# Editing a minibinder against the thioesterase FadM

This site on FadM, a long-chain acyl-CoA thioesterase from Pseudoalteromonas, mixes hydrophobic side chains, charged helices and an exposed strand edge. The chemical problem is to cover the nonpolar surface without stripping polar groups of their partners.

The target sequence: MPDKQQFLERFPHACEIKVAWGDMDALQHVNNSMYFKYFEIARIDFFAQAGLFDRLEAEKIGPVLADNYCKYKRPVTFPDTLLIGVSVSEIAEAGFMTHYTVFSCAQKAIVTEGQARVVMFDFKTSQKAPLSDTLRTFLHANEKG

The starting binder, 63 residues long: QSFLDDYPHVSLFMYDKDKEKQKKMLDIFEDIVKNLPEDVTGHLYPVYLNGKFIGYELELKKN

Folding the sequences together gives this model.
């Protein structure tokens, strides 16, 4: 199993989320649907690093989510701190796949994995928009190994 | 053919703790919704984590 140090070497900018007691359901573990909210937070941090929101403001071109997938390997309980690493694959003309790797500090293990398909979308024309060269460079630096 | 013909529900989520940036994001989303084609409906709603407001989500749906 990877330890926290190995995880942070792979994901030095991992998003940190502290599990709240209220995140748990009646079965006393984090509700499966909560992970999509954790992924949203991590994705937005990733998009901010990529400069995607400046393009949305300037050109009305921004990332939209086409699908989501989550694989639950181990249940998570309060208290815990989750580290979420984001990597990418399938870098195409107008989109890419994001991957979410969730490390539990309490369990010292990867507990959840997820993915979401992102498409760059022109809100003026309702059409896909090409990735910029700057974005392509950022995505290639964060490819899933 | 529109991208929305194949993916009739898409969403964009925006998060920031800075209230000024939150307002700018809302203004951008409202402008997008105002200018959508007739066959596309936009829904904008607040998003909460543990009862705390964290941002806005824009959902687009082709009619």

All structures are computed, and calculation rather than measurement decides whether an edit strengthens, weakens or maintains binding. Each candidate edits the best binder so far, called the baseline, and replaces it only by improving on it. Residues belong to the binder unless assigned to the target.

## Ser11Tyr + Lys24Tyr

This variant is predicted to bind worse. In the baseline, Ser11 makes a backbone hydrogen bond with target Leu65, and Lys24, on the helix, forms a salt bridge with target Glu57. Tyrosine cannot supply that charge, but the candidate cannot be placed reliably, so the cause is uncertain.

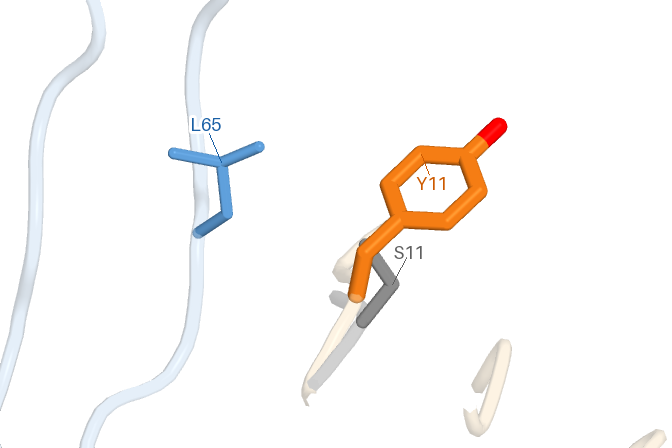
Ser11Tyr beside target Leu65, with the old side chain gray, the new one orange and the target blue. Here and below, any dashes link polar atoms that lie close in one sampled model; the description keeps to bonds found in a majority of the models.

## Ser2Leu + Asn50Lys

Calculations indicate that this pair disfavors complex formation. Both original loop residues make hydrogen bonds, Ser2 to the backbone of target Ser126 and Asn50 to target Asp23. Disturbing them may be costly, though no dependable geometry emerges to confirm it.

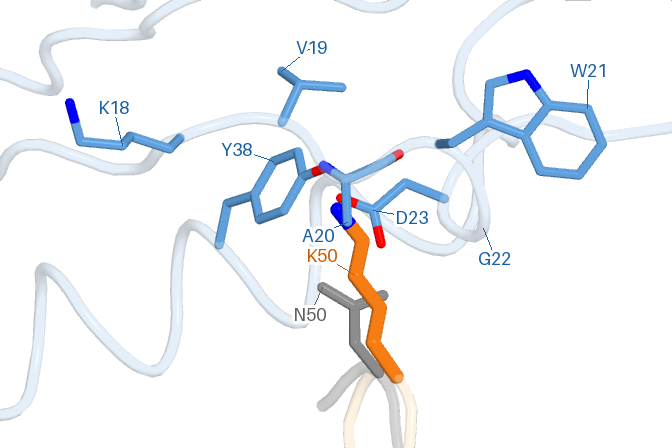
Asn50Lys, overlaid on the baseline pose, near target Lys18, Ala20 and Asp23.

## Phe13Ser

With Phe13Ser, predicted binding goes up. Phe13, on the first strand, lies against target Glu40 and Ile44. Serine instead hydrogen-bonds to that glutamate, as does Tyr15, although Tyr48 loses its bond to target Lys37. A carboxylate plausibly prefers hydroxyl neighbors to a nonpolar ring. Ser13 is carried forward.

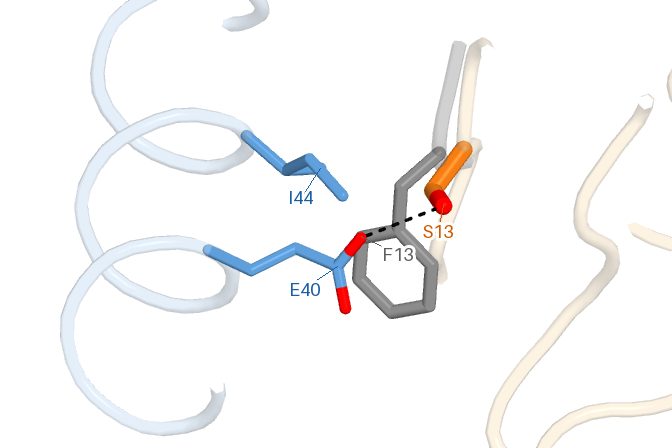
Phe13Ser beside target Glu40 and Ile44.

## Gln1Asn + Val10Trp

This candidate is expected to fall far below the baseline. Gln1 only grazes target Gln127, whereas Val10 rests on target Val64 beside the strand pairing. Tryptophan may be too bulky there, but the pose is unresolved and neither edit is tested alone.

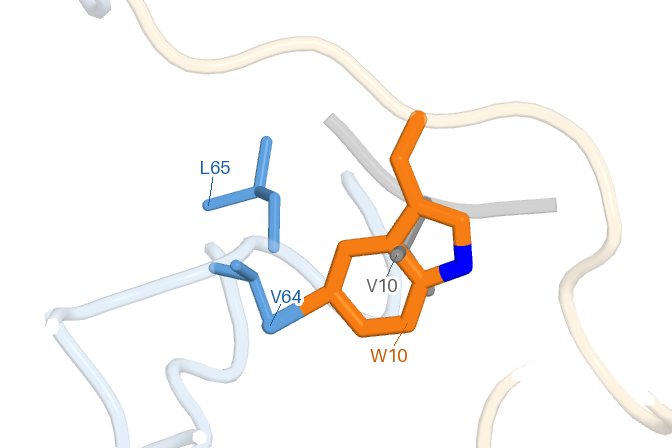
Val10Trp beside target Val64 and Leu65.

## Phe3Lys

The Phe3Lys variant is modelled as a weaker binder. The ring sits against target Val119, Phe121 and Lys128, while lysine merely brushes target Ser126. Leu58 and Leu60 also lose contact with target Phe123 and Phe121, respectively. This patch appears to need a nonpolar partner.

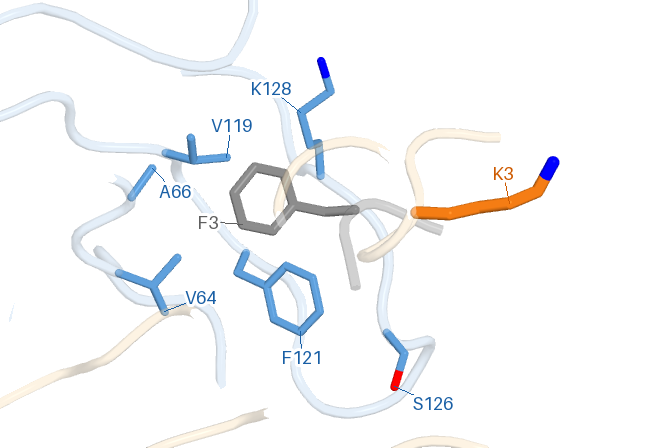
Phe3Lys near target Val119, Phe121, Ser126 and Lys128.

## Lys24Glu + Asp31Lys

These edits are calculated to work against binding. Lys24 pairs with target Glu57 and Asp31 with target Lys60, and neither replacement holds a lasting contact. Each reversal puts like charges near each other, which probably explains the decline.

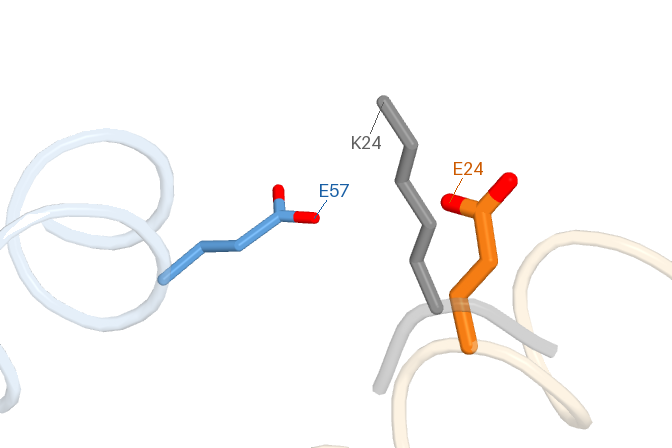
Lys24Glu near target Glu57.

## Leu12Met + Lys24Arg

Predicted binding rises above the baseline. Met12 keeps leucine's contacts with target Leu56, Pro63 and Phe123 and adds target Gly62 and Val64, while Arg24 preserves the salt bridge to target Glu57. Flexible methionine may follow this surface more closely, but the credit cannot be divided. Both edits are kept.

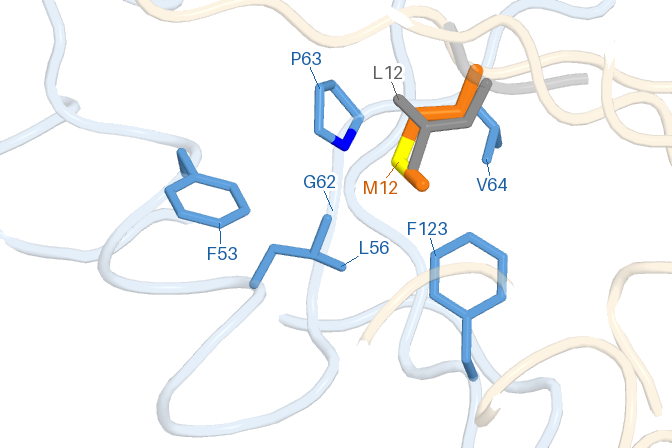
Leu12Met among target Leu56, Gly62, Pro63, Val64 and Phe123.

## Met12Tyr

In the calculations, Met12Tyr underperforms the baseline by a wide margin. Tyrosine loses target Gly62 and Val64, and its neighbors Ser13 and Met14 lose target Ile44 and Pro63, respectively. A rigid ring with a polar tip seems to fit poorly where leucine and methionine are accommodated.

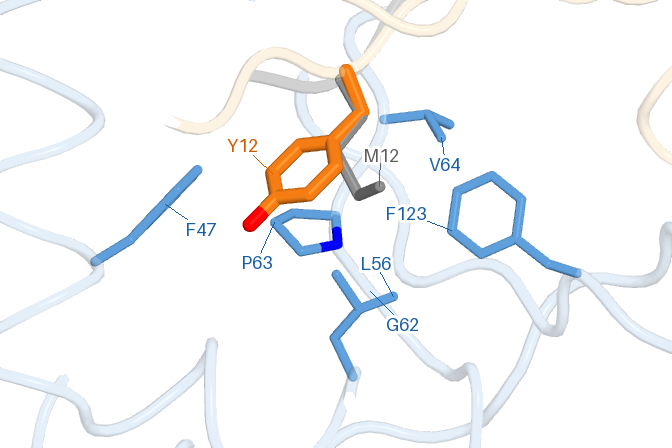
Met12Tyr among target Leu56, Pro63, Val64 and Phe123.

## Ser13Thr + Lys21Ala

This variant is predicted to bind less well. Threonine retains the hydrogen bond to target Glu40, but alanine gives up Lys21's salt bridge to target Asp54 and its contact with target Phe53. The contacts point toward the shortened helix side chain, without isolating it.

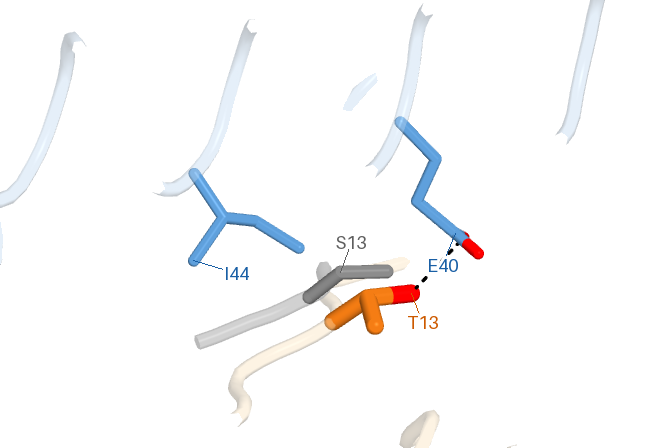
Ser13Thr beside target Glu40 and Ile44.

## Met25Ser

Calculations show Met25Ser disfavoring the complex. Methionine reaches from the helix to target Phe53, and serine does not. Lys21 also loses that ring, and Phe29 loses target Leu56, suggesting that Met25 supports a wider hydrophobic cluster.

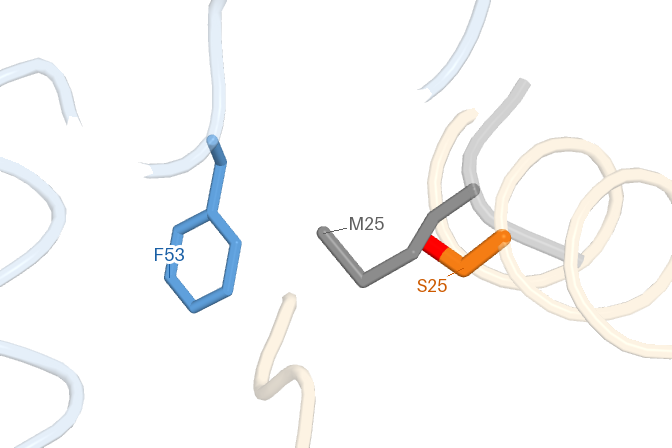
Met25Ser near target Phe53.

## Ile32Phe + Asn50His

Computed binding improves with this pair. Ile32 touches target Lys60 and Phe123, whereas Phe32 meets two rings, target Phe121 and Phe123. Asn50, bonded in this baseline to the backbone of target Lys18, gives way to a histidine that lies against target Ala20 and hydrogen-bonds to target Asp23. Either aromatic packing or the loop's new fit could contribute. Both edits enter the baseline.

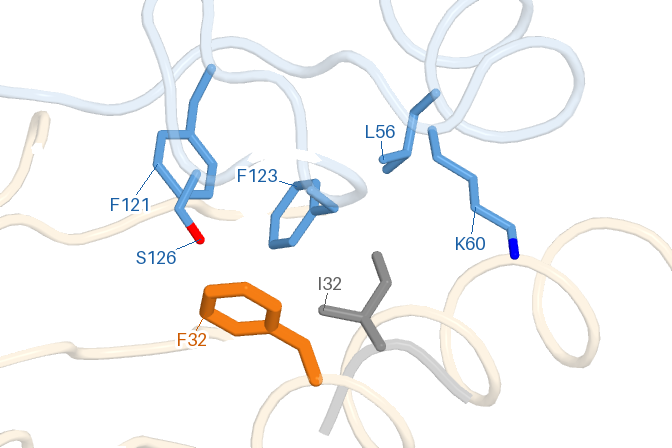
Ile32Phe near target Lys60, Phe121 and Phe123.

## Tyr15Leu + Phe32Ile

This candidate is predicted to trail the baseline. Restoring Ile32 trades target Phe121 for target Lys60. Leu15 keeps tyrosine's contact with target Ile44 and adds target Glu40 and Ile41, but offers the carboxylate no polar partner. Either edit could be responsible.

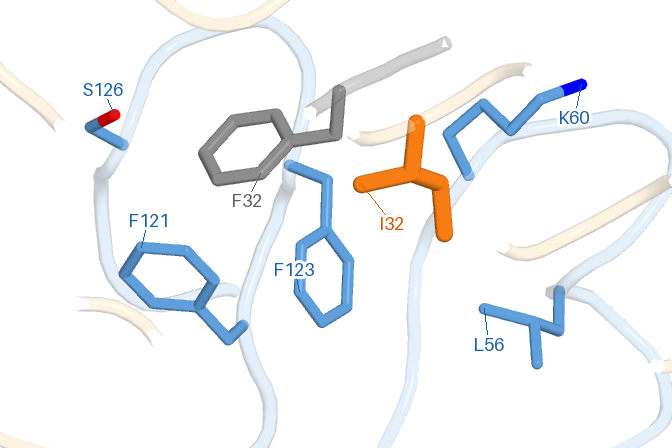
Phe32Ile near target Lys60, Phe121 and Phe123.

## Phe3Ile

The Phe3Ile variant is expected to bind about as well as the baseline. Isoleucine loses target Val64 and Gln127, keeps target Val119, Phe121 and Lys128, and gains a backbone hydrogen bond with target Ser126. Given the lysine result, hydrophobicity seems to matter more here than aromaticity. The baseline keeps Phe3.

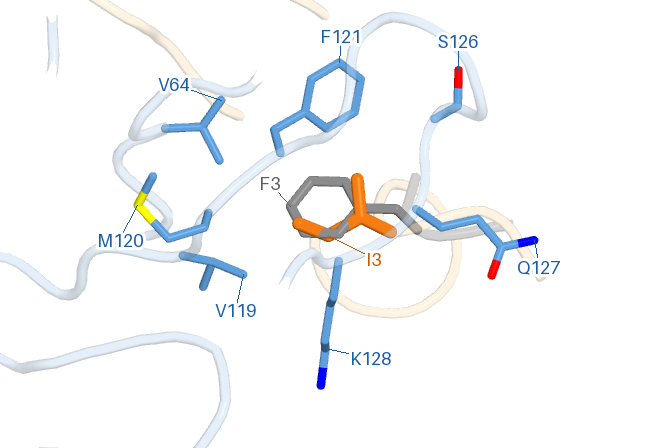
Phe3Ile near target Val119, Phe121, Ser126 and Lys128.

## Phe3Ile + Tyr15Leu

Together, these edits are calculated to hinder complex formation. Ile3 still covers target Val119 and Phe121, but Leu15 only skims target Ile44, where tyrosine rests, and Met14 loses target Leu56. Since Phe3Ile alone is neutral, Tyr15Leu is the likely liability.

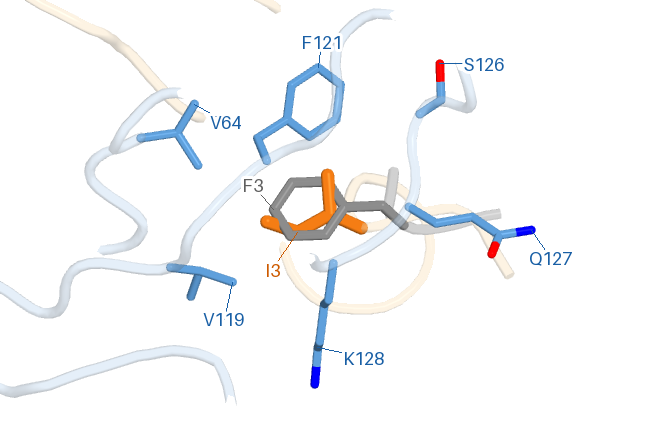
Phe3Ile near target Val119, Phe121 and Ser126.

## Phe3Ile + Ser11Gln

Predicted binding stays flat. Ile3 again meets target Val119 and Phe121. Gln11 preserves the backbone bond to target Leu65 and adds packing there, while Tyr15 loses target Ile44. Strand pairing uses main-chain atoms, which may explain the tolerance. Neither edit is adopted.

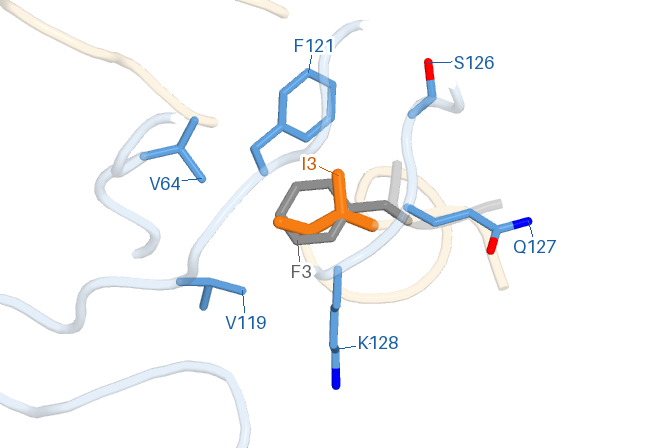
Phe3Ile with target Val64, Val119, Phe121 and Ser126.

## Ser11Trp + His50Arg

This pair falls far short of the baseline in the calculations. Yet Trp11 keeps the backbone bond to target Leu65, and Arg50 replaces histidine's hydrogen bond to target Asp23 with a salt bridge. Met14 loses target Leu56 and Leu49 loses target Tyr38, but the contacts do not readily explain so large a drop.

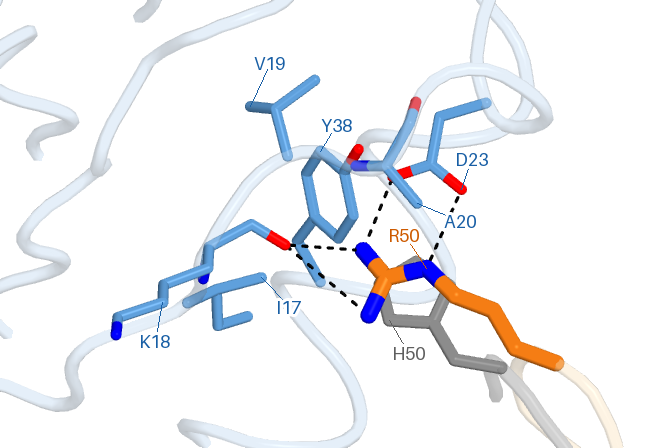
His50Arg near target Lys18, Ala20 and Asp23.

## Ser11Gln + Leu49Phe

This variant is modelled to bind much like the baseline. Gln11 again lies against target Leu65. On the second strand, Phe49 keeps leucine's contacts with target Lys37, Tyr38 and Ile41 and adds target Ile17. These gains may be offset as Tyr48 loses its bond to target Lys37 and Tyr15 leaves target Ile44. The baseline stands.

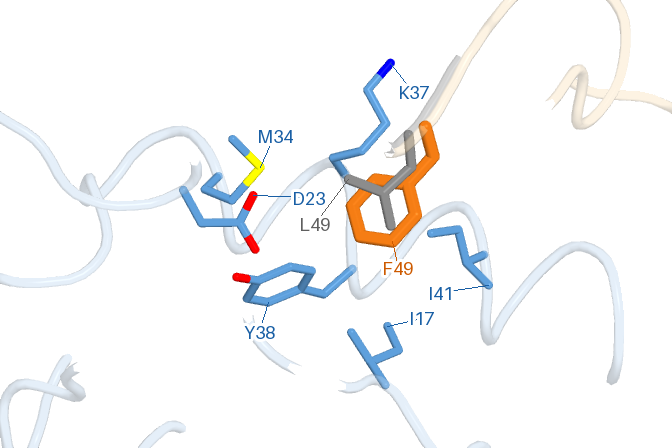
Leu49Phe among target Ile17, Lys37, Tyr38 and Ile41.

## Tyr7Lys + His50Val

Calculations indicate that these edits strongly disfavor the complex. Tyr7 spans target Ala66, Val119 and Lys128, while lysine retains only the alanine. Val50 touches target Ala20 but lacks histidine's hydrogen bond to target Asp23. Losses in either loop, or both, could account for the result.

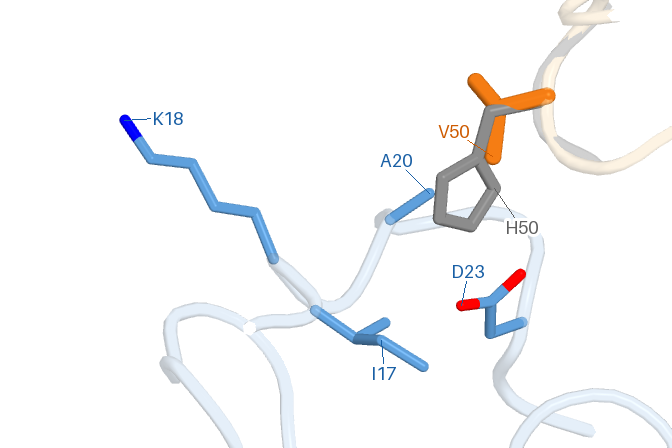
His50Val near target Ala20 and Asp23.

## Leu12Met + Phe13Ser + Lys24Arg + Ile32Phe + Asn50His

The best design overall carries these five edits. It is predicted to bind far better than the starting binder, and its interface is modelled with confidence.

Its sequence: QSFLDDYPHVSMSMYDKDKEKQKRMLDIFEDFVKNLPEDVTGHLYPVYLHGKFIGYELELKKN

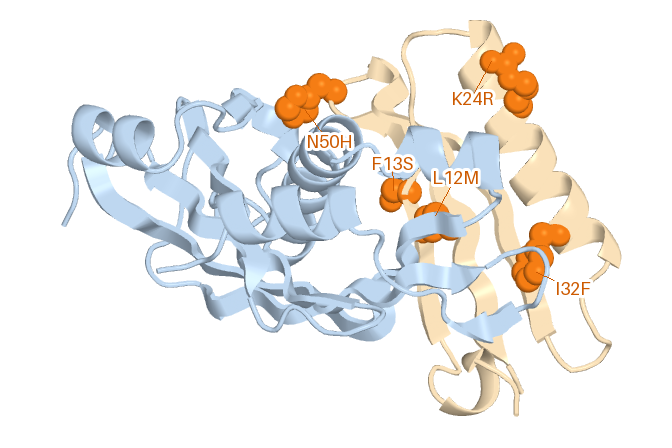
The final complex, with the target pale blue, the binder pale orange and the side chains that differ from the start as orange spheres.

## What this target wants from a binder

The predictions favor a central strand paired with target Leu65 through the backbone of position 11, where serine or glutamine serves. Beside it, they favor an aliphatic residue such as methionine at 12 and a small hydroxyl side chain at 13, facing target Glu40.

Around this strand, they favor hydrophobic cover: phenylalanine or isoleucine at 3 against target Val119 and Phe121, methionine at 25 against target Phe53, and tyrosine over leucine at 15. Evidence from paired edits, which is less decisive, supports aromatic residues at 7 and 32, histidine at 50 beside target Asp23, and positive charges at 21 and 24 opposite target Asp54 and Glu57.

The predictions argue against lysine at 3, tyrosine at 12, phenylalanine at 13, serine at 25, and reversing the charges at 24 and 31 together. More tentatively, they discourage large aromatic residues at 10 and 11, and lysine, arginine or valine at 50.